# Minibinder mutations against a DUF4873 domain-containing protein

The target is a DUF4873 domain-containing protein from Mycobacteriaceae.

Target sequence: MTAHDDGVYAGPASLVVDDQRHPVRIRLTGHLNAFDGHYHWQGTVHDAPAEVKAGRAVVLCIGDRDAPARLLEHTAAGDLMISGTGCPPFWP

Starting binder: SREFREALRIAETSTDPRELERAAIVAGRLVAANERPSSRDFEAVQRVAAALARLYERAGVPRRYVRRAIRLLYEEAGGPMFAPLLRDALRNVD

Co-folded model of the target and the binder:
């Protein structure tokens, strides 16, 4: 039984920053905003190494898909926030 | 493609329920022609679904017709892979 229509991913991923691949764990959700016509996805990055900084443009890889993303500020718990638009990398 | 652009134009502007259903079917079938859908296909379905969802608010097309067109798009494009787009598009018409 697959997760129903959830636009949710929690699990392993890689961040590519300055041609360096960094394994992380990530939790993402996504949704279509009909007003701007774009699918938006966002969430938190866990276990990111210290050299991976907020504010950076990155490529987020899950399985054989990748997508451009932007690292945002930290949450109160200390995890990095991340967002992107368009086809999410967790799309099967 | 020219056929896809016409379907999108119809989804953006038409108030005729039959025309909307046909455009949704055409757009879905064009996407379904691919063996493994790409990010481009996701974005194509995204654009048509969003356009249809906006017609309820922008043009007063009754909810039942907008929702039917969105469901047809989903069914024709390959169903489960596009479920996230369908759910959100239908939610915007609720």
């Amino acid at each position: 039984m697959t997760a129903h229509d959830d636009g949710v991913y929690a699990g392993p991923a890689s961040l590519v920053v300055d041609d360096q691949r960094h394994p992380v764990r990530i939790r993402l959700t996504g949704h279509l905003n009909a007003f701007d016509g774009h699918y938006h996805w966002q969430g938190t990055v866990h276990d990111a190494p210290a050299e991976v900084k907020a504010g950076r443009a990155v490529v987020l890889c899950i399985g054989d898909r990748d997508a451009p993303a932007r690292l945002l500020e930290h949450t109160a718990a200390g995890d990095l926030m991340i967002s992107g638009t368009g086809c999410p990398p967790f799309w099967p | 493609s020219r056929e896809f652009r016409e379907a999108l134009r119809i989804a953006e502007t038409s108030t005729d329920p039959r025309e909307l259903e046909r455009a949704a079917i055409v757009a879905g079938r064009l996407v379904a022609a691919n063996e493994r859908p790409s990010s481009r296909d996701f974005e194509a379905v995204q654009r048509v679904a969003a356009a249809l969802a906006r017609l309820y608010e922008r043009a007063g097309v009754p909810r039942r017709y907008v929702r039917r067109a969105i469901r047809l798009l989903y069914e024709e494009a390959g169903g489960p892979m596009f479920a996230p787009l369908l759910r959100d598009a239908l939610r915007n018409v609720d």

All structures and binding outcomes here are computed predictions, not measurements.

## F42L and P84W

Problem: Binder F42 lies against target Y39, G86, C87, P88 and W91, while binder P84 grazes target Y39. What do F42L and P84W do together?

Solution: Predicted binding is far weaker, so the starting design remains the incumbent. The variant cannot be placed reliably on the target, which leaves no contacts to explain the loss.

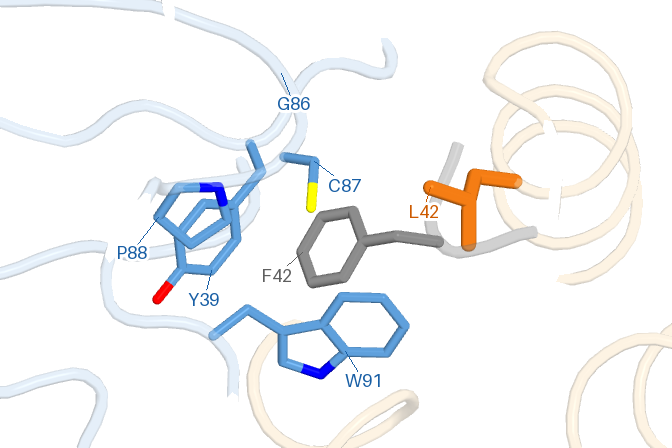
F42L, overlaid on the incumbent's pose near target Y39, C87 and W91, with the old side chain gray, the new one orange and target residues blue. These views use one predicted model apiece and draw its polar contacts as dashes; the text counts only contacts that most of the models share.

## D88S

Problem: Binder D88 touches target H31 and L32 and hydrogen-bonds to the L32 backbone. How does the smaller, uncharged serine fare?

Solution: D88S is expected to enhance affinity greatly and joins the incumbent. Serine keeps those contacts, and binder N92 gains a hydrogen bond to the target L32 backbone, although binder Q46 loses one to target G37. A small hydroxyl side chain probably fits here without the cost of burying a charge.

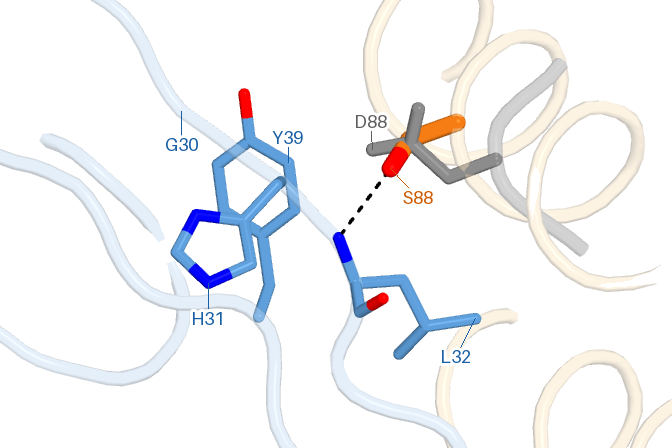
D88S beside target G30, H31, L32 and Y39.

## E57M and R87V

Problem: Binder E57 rests on target F35, and binder R87 only brushes target D6. What follows when both become nonpolar?

Solution: Predicted affinity is higher, and both mutations carry forward. M57 touches target A34 and F35, while V87 has no stable partner. Methionine plausibly suits the aromatic ring better than a carboxylate does, though this variant cannot separate the two effects.

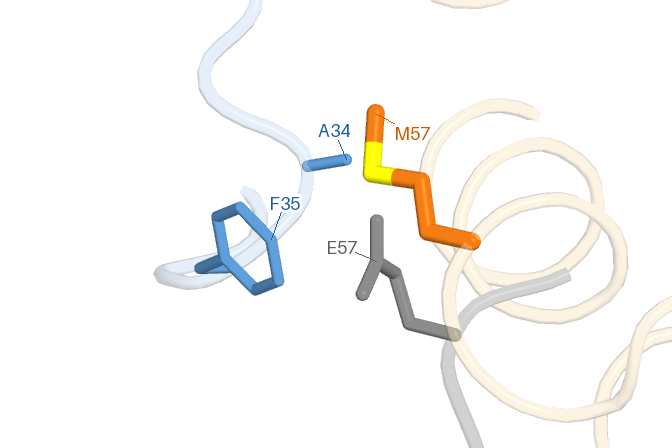
E57M beside target A34 and F35.

## M57L and R58V

Problem: Binder M57 contacts target A34 and F35, while its neighbor R58 makes no lasting contact. How do leucine and valine compare?

Solution: This variant is expected to be a stronger binder and becomes the incumbent. L57 and V58 both meet target F35, suggesting that two aliphatic side chains together give its ring better hydrophobic cover.

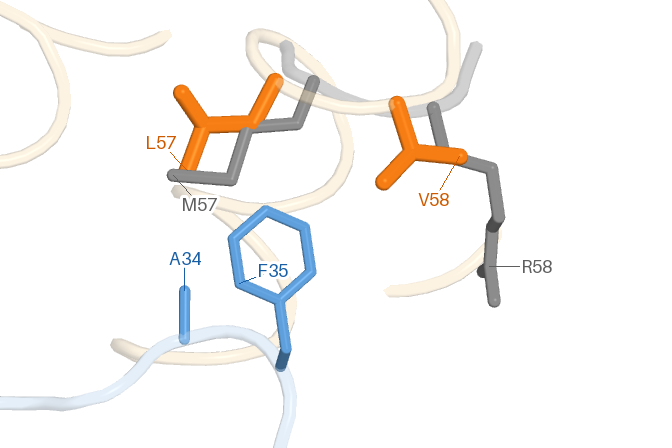
M57L and R58V near target A34 and F35.

## F42L

Problem: In the incumbent, binder F42 touches target Y39, G86, C87 and P88. What happens with F42L alone?

Solution: Predicted affinity is much lower, so F42 stays. L42 reaches only target C87 and W91, the binder shifts, and its Q46 loses the hydrogen bond to the target Y39 backbone. Leucine apparently cannot fill the space as the broad phenyl ring does.

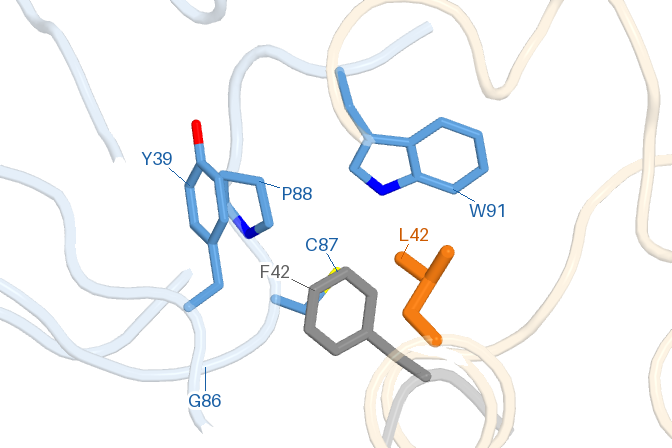
F42L among target Y39, G86, C87, P88 and W91.

## L57V and P84F

Problem: Binder L57 meets target F35, and binder P84 sits against target Y39 and W91. What comes of shrinking the first and enlarging the second?

Solution: The pair is expected to reduce affinity sharply and is dropped. V57 hardly reaches target F35, while F84 has the same partners as proline. Thinner cover of the ring may contribute, as may the added bulk at binder position 84.

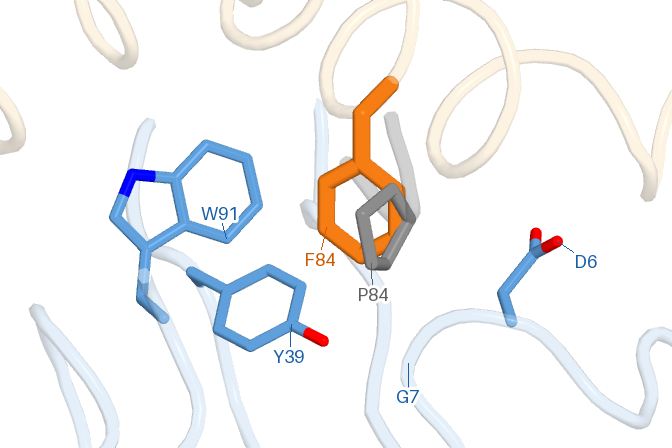
P84F near target Y39 and W91, with the incumbent overlaid on the new pose.

## F42Y and L85A

Problem: Binder F42 spans target Y39 and G86 to P88, and binder L85 touches target L32 and Y39. What if the first gains a hydroxyl and the second becomes alanine?

Solution: Predicted binding is much weaker, and the incumbent stands. Y42 loses target Y39, and A85 loses target L32. Either change could loosen the hydrophobic packing.

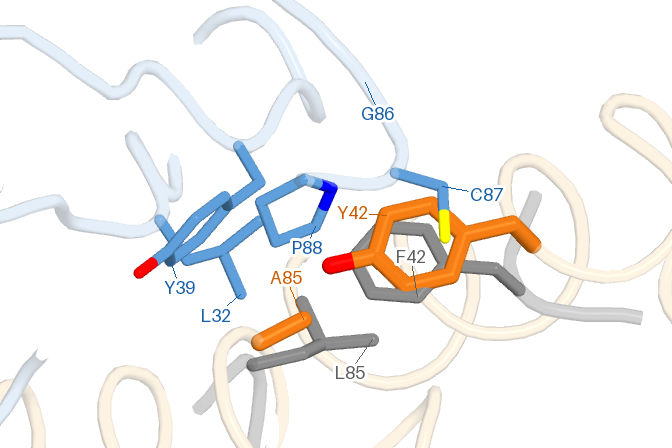
F42Y and L85A with target L32, Y39, G86, C87 and P88.

## V58R and N92A

Problem: Binder V58 touches target F35, and binder N92 hydrogen-bonds to the target L32 backbone. How do V58R and N92A fare?

Solution: Predicted affinity is lower, so neither is kept. R58 touches target F35 and hydrogen-bonds to its backbone, but A92 merely grazes target L32. The new bond may not repay the lost one, or arginine may suit the ring less well.

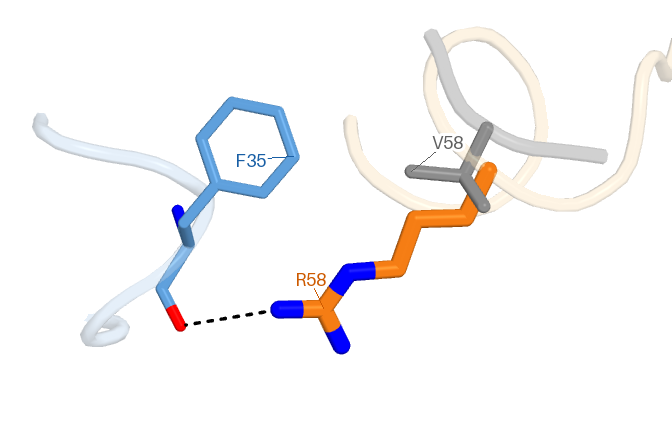
V58R beside target F35.

## Q46L

Problem: Binder Q46 lies along target G37 and H38 and hydrogen-bonds to the target Y39 backbone. What does a similarly sized leucine do?

Solution: The variant is expected to be a far weaker binder, and Q46 stays. L46 touches target L32 and Y39, but its side chain cannot hydrogen-bond. This stretch of target backbone probably needs a polar partner.

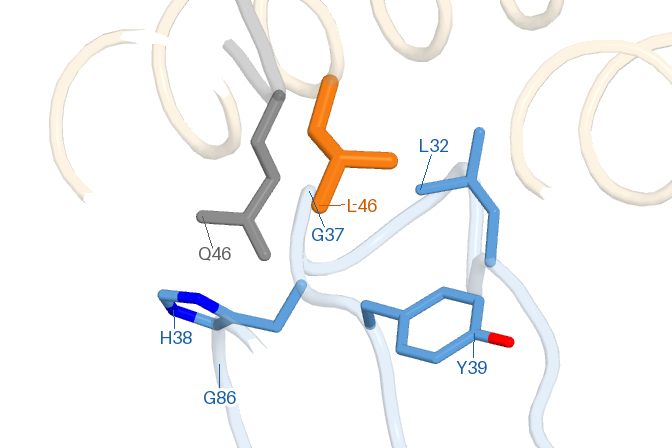
Q46L near target L32, G37, H38 and Y39.

## A33R and A50S

Problem: Binder A33 has no regular target contact, while binder A50 sits against target L32 and G37. What is the effect of A33R with A50S?

Solution: Predicted affinity is about the same, and the incumbent remains. R33 finds no stable partner, and S50 keeps alanine's contacts, so a small hydroxyl seems to fit there.

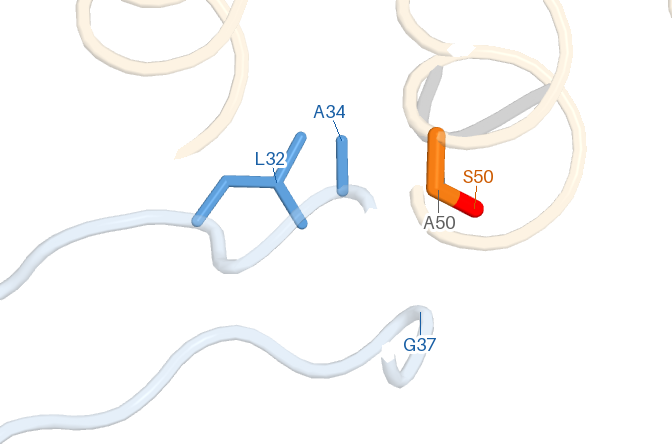
A50S near target L32, A34 and G37.

## L57F and L85Y

Problem: Binder L57 contacts target F35, and binder L85 contacts target L32 and Y39. What if both leucines become aromatic?

Solution: These mutations are expected to reduce affinity greatly, and both leucines stay. F57 still meets target F35, but Y85 trades target L32 for F90 and W91. The binder shifts and its V58 leaves target F35, suggesting that one or both rings are too bulky for the original fit.

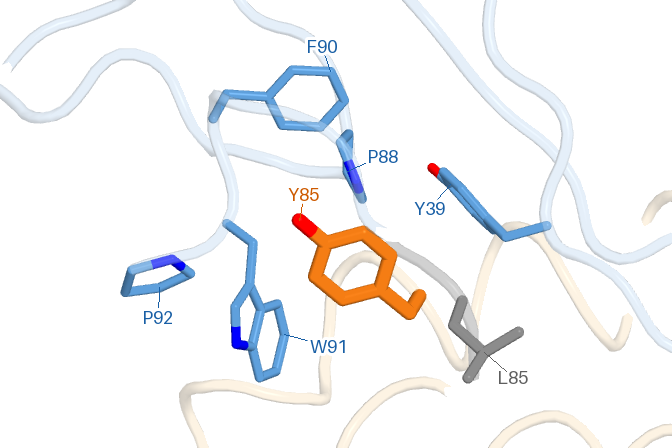
L85Y near target Y39, F90 and W91, with the incumbent overlaid on the new pose.

## A50V and R91E

Problem: Binder A50 touches target L32 and G37, and binder R91 forms a salt bridge with target D6. How does valine at the first, with a reversed charge at the second, perform?

Solution: Predicted binding is essentially unchanged, and neither is adopted. V50 keeps alanine's partners, while E91 loses the salt bridge. That bridge probably adds little, unless the two mutations offset each other.

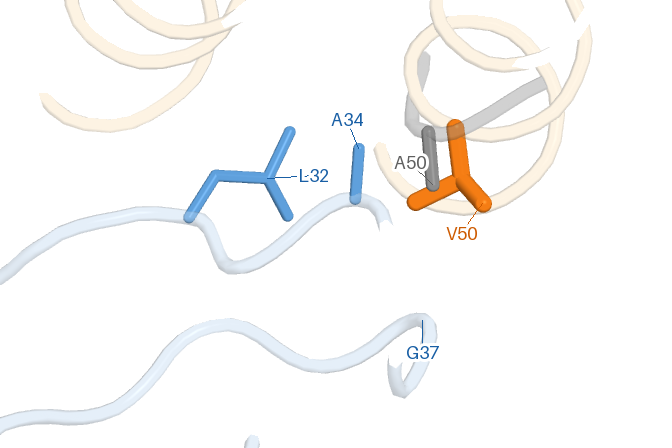
A50V near target L32, A34 and G37.

## A50L

Problem: Binder A50 presents only a methyl group to target L32 and G37. What happens with leucine?

Solution: A50L is expected to be a weaker binder and is set aside. L50 touches target A34 and G37, while binder R54 loses its packing against target A34 and binder Q46 leaves target G37. With serine and valine tolerated, leucine likely exceeds the available room.

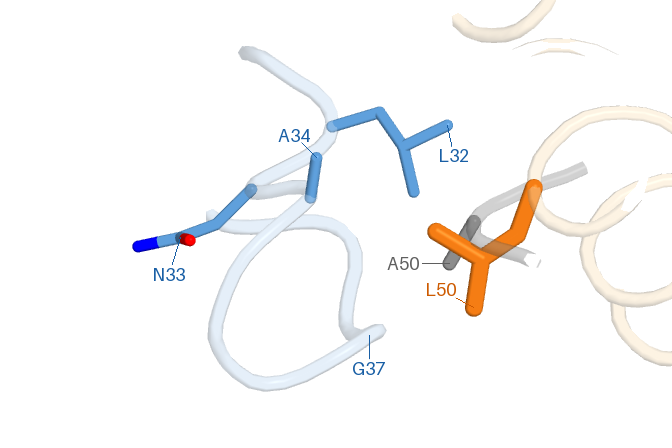
A50L near target L32, N33, A34 and G37.

## M81V

Problem: Binder M81 leans on target W91. How does a shorter, branched valine compare?

Solution: Predicted affinity hardly changes, so M81 stays. V81 still touches target W91 and hydrogen-bonds to it through the binder backbone, while nearby binder P80 and A83 lose contacts. The gains and losses may cancel.

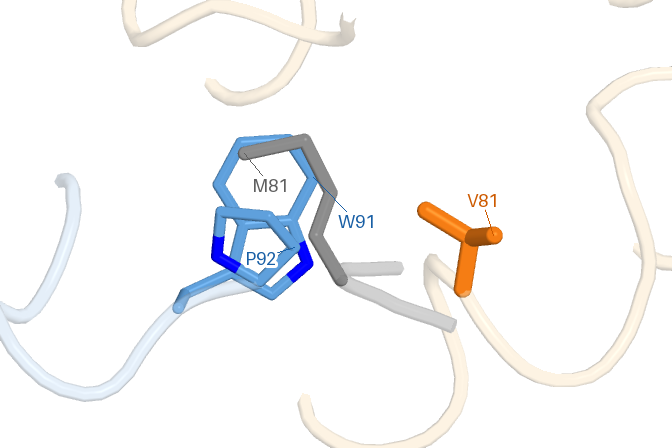
M81V beside target W91 and P92, with the incumbent overlaid on the new pose.

## S88I

Problem: Binder S88 touches target H31 and L32 and hydrogen-bonds to the L32 backbone. What does isoleucine do here?

Solution: Predicted binding is far weaker, and serine is retained. I88 touches target H31 and Y39 but loses both the packing and the bond with target L32. Together with the aspartate result, this suggests that the site prefers a small, neutral hydrogen-bonding group.

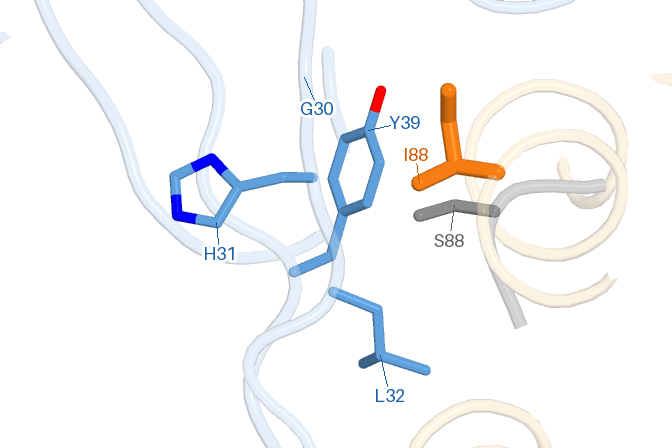
S88I beside target G30, H31, L32 and Y39.

## A83T and R91K

Problem: Binder A83 touches target P92, and binder R91 pairs with target D6. What do A83T and R91K bring?

Solution: The pair is expected to leave affinity about level and is not carried forward. T83 still meets target P92, and K91 forms a salt bridge with target D5 instead. Each seems to replace like with like.

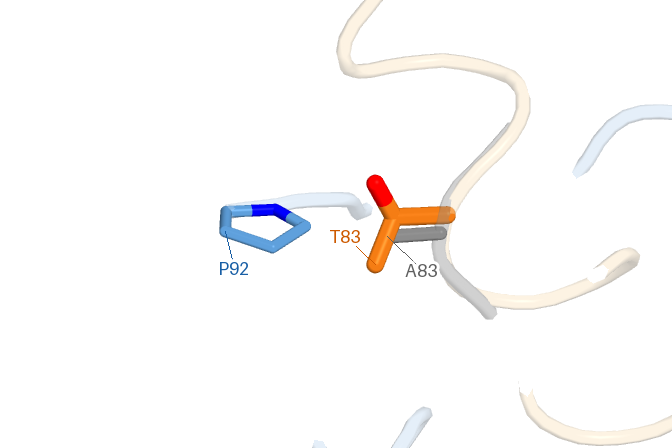
A83T beside target P92.

## Y74R and V87R

Problem: Neither Y74 nor V87 of the binder contacts the target consistently. What happens when both become arginine?

Solution: Predicted binding is much the same, and the incumbent holds. R74 has no stable partner and R87 only skims target D6, so both probably contribute little to the interface.

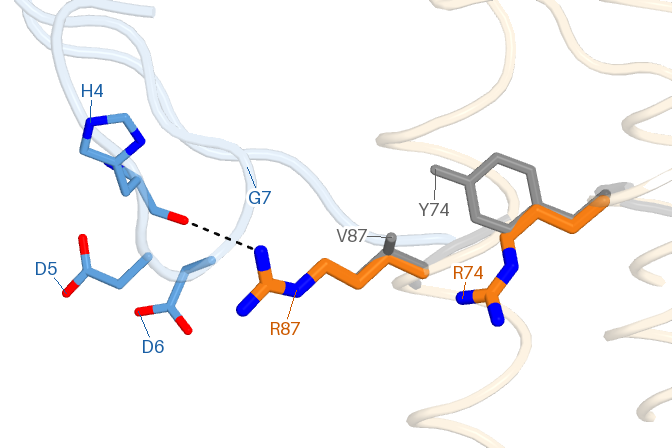
V87R and Y74R, shown with target H4, D5, D6 and G7.

## F42A and A89R

Problem: Binder F42 covers target Y39 and G86 to P88, while binder A89 lightly touches target L32. How does F42A with A89R fare?

Solution: Predicted affinity is far lower, and both are discarded. No reliable pose emerges, so contacts cannot explain the result. Removing the ring is a plausible cause, given F42L, but the long, charged R89 could also interfere.

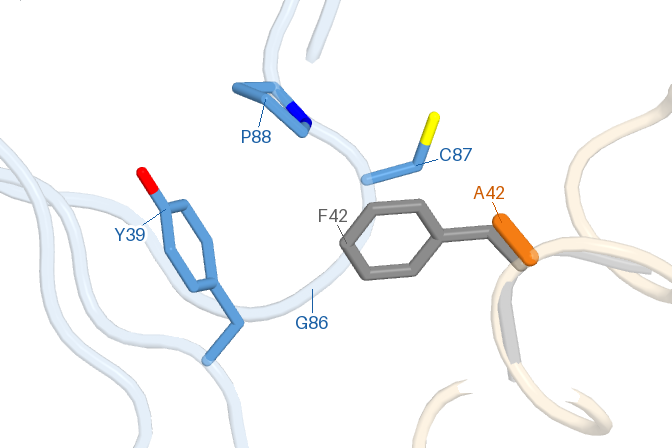
F42A, overlaid on the incumbent's pose near target Y39, G86, C87 and P88.

## L57R and N92A

Problem: Binder L57 lies on target F35, and binder N92 bonds to the target L32 backbone. What results from L57R with N92A?

Solution: This variant is expected to be a much weaker binder and is not kept. Neither new residue holds a target contact. Binder V58 also leaves target F35, and binder R54 loses its bond to the target A34 backbone. Lost hydrophobic cover and lost hydrogen bonds may both matter.

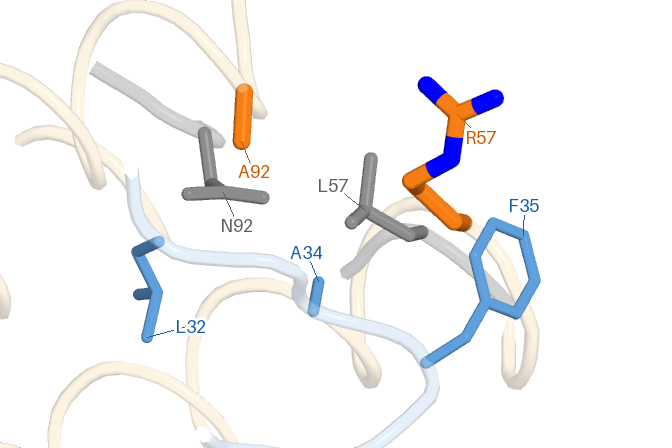
L57R and N92A with target L32, A34 and F35.

## The final design: E57L, R58V, R87V and D88S

The best design overall is the incumbent established by M57L and R58V, which also carries D88S and R87V. Its interface is modelled with confidence, and its predicted binding is far stronger than the start's.

Final binder: SREFREALRIAETSTDPRELERAAIVAGRLVAANERPSSRDFEAVQRVAAALARLYLVAGVPRRYVRRAIRLLYEEAGGPMFAPLLVSALRNVD

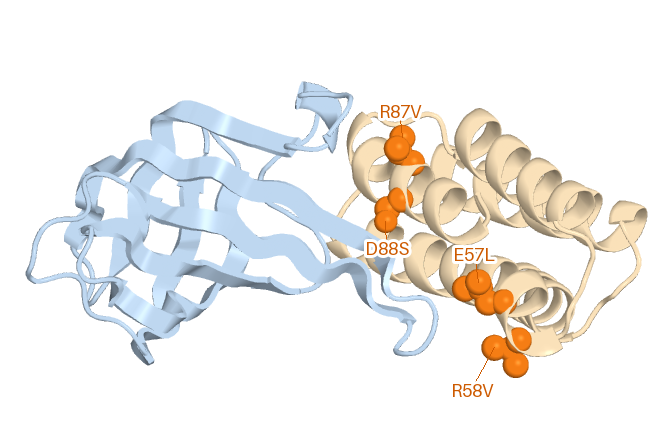
The final complex, with the target pale blue, the binder pale orange and the side chains that differ from the start as orange spheres.

## What this target wants

The predictions favor closely fitted hydrophobic side chains on the binder's third and fifth helices. Binder F42 covers target Y39 and G86 to P88, binder L85 meets target L32 and Y39, and binder L57 and V58 share target F35. The evidence is most direct for F42, since the others change only in pairs.

They also favor polar side chains that reach the target backbone: binder Q46 to target Y39, and a small, neutral binder S88 to target L32. Binder N92 and R54 add similar bonds, though neither is tested alone. Binder position 50 appears to need something no larger than valine, while positions 33, 74, 81, 83, 87 and 91 tolerate the changes tried.

On the binder, the predictions argue against replacing F42, putting a hydrophobic residue at 46 or 88, or returning aspartate to 88. Less certainly, they disfavor a charge at 57 and aromatic bulk at 84 or 85.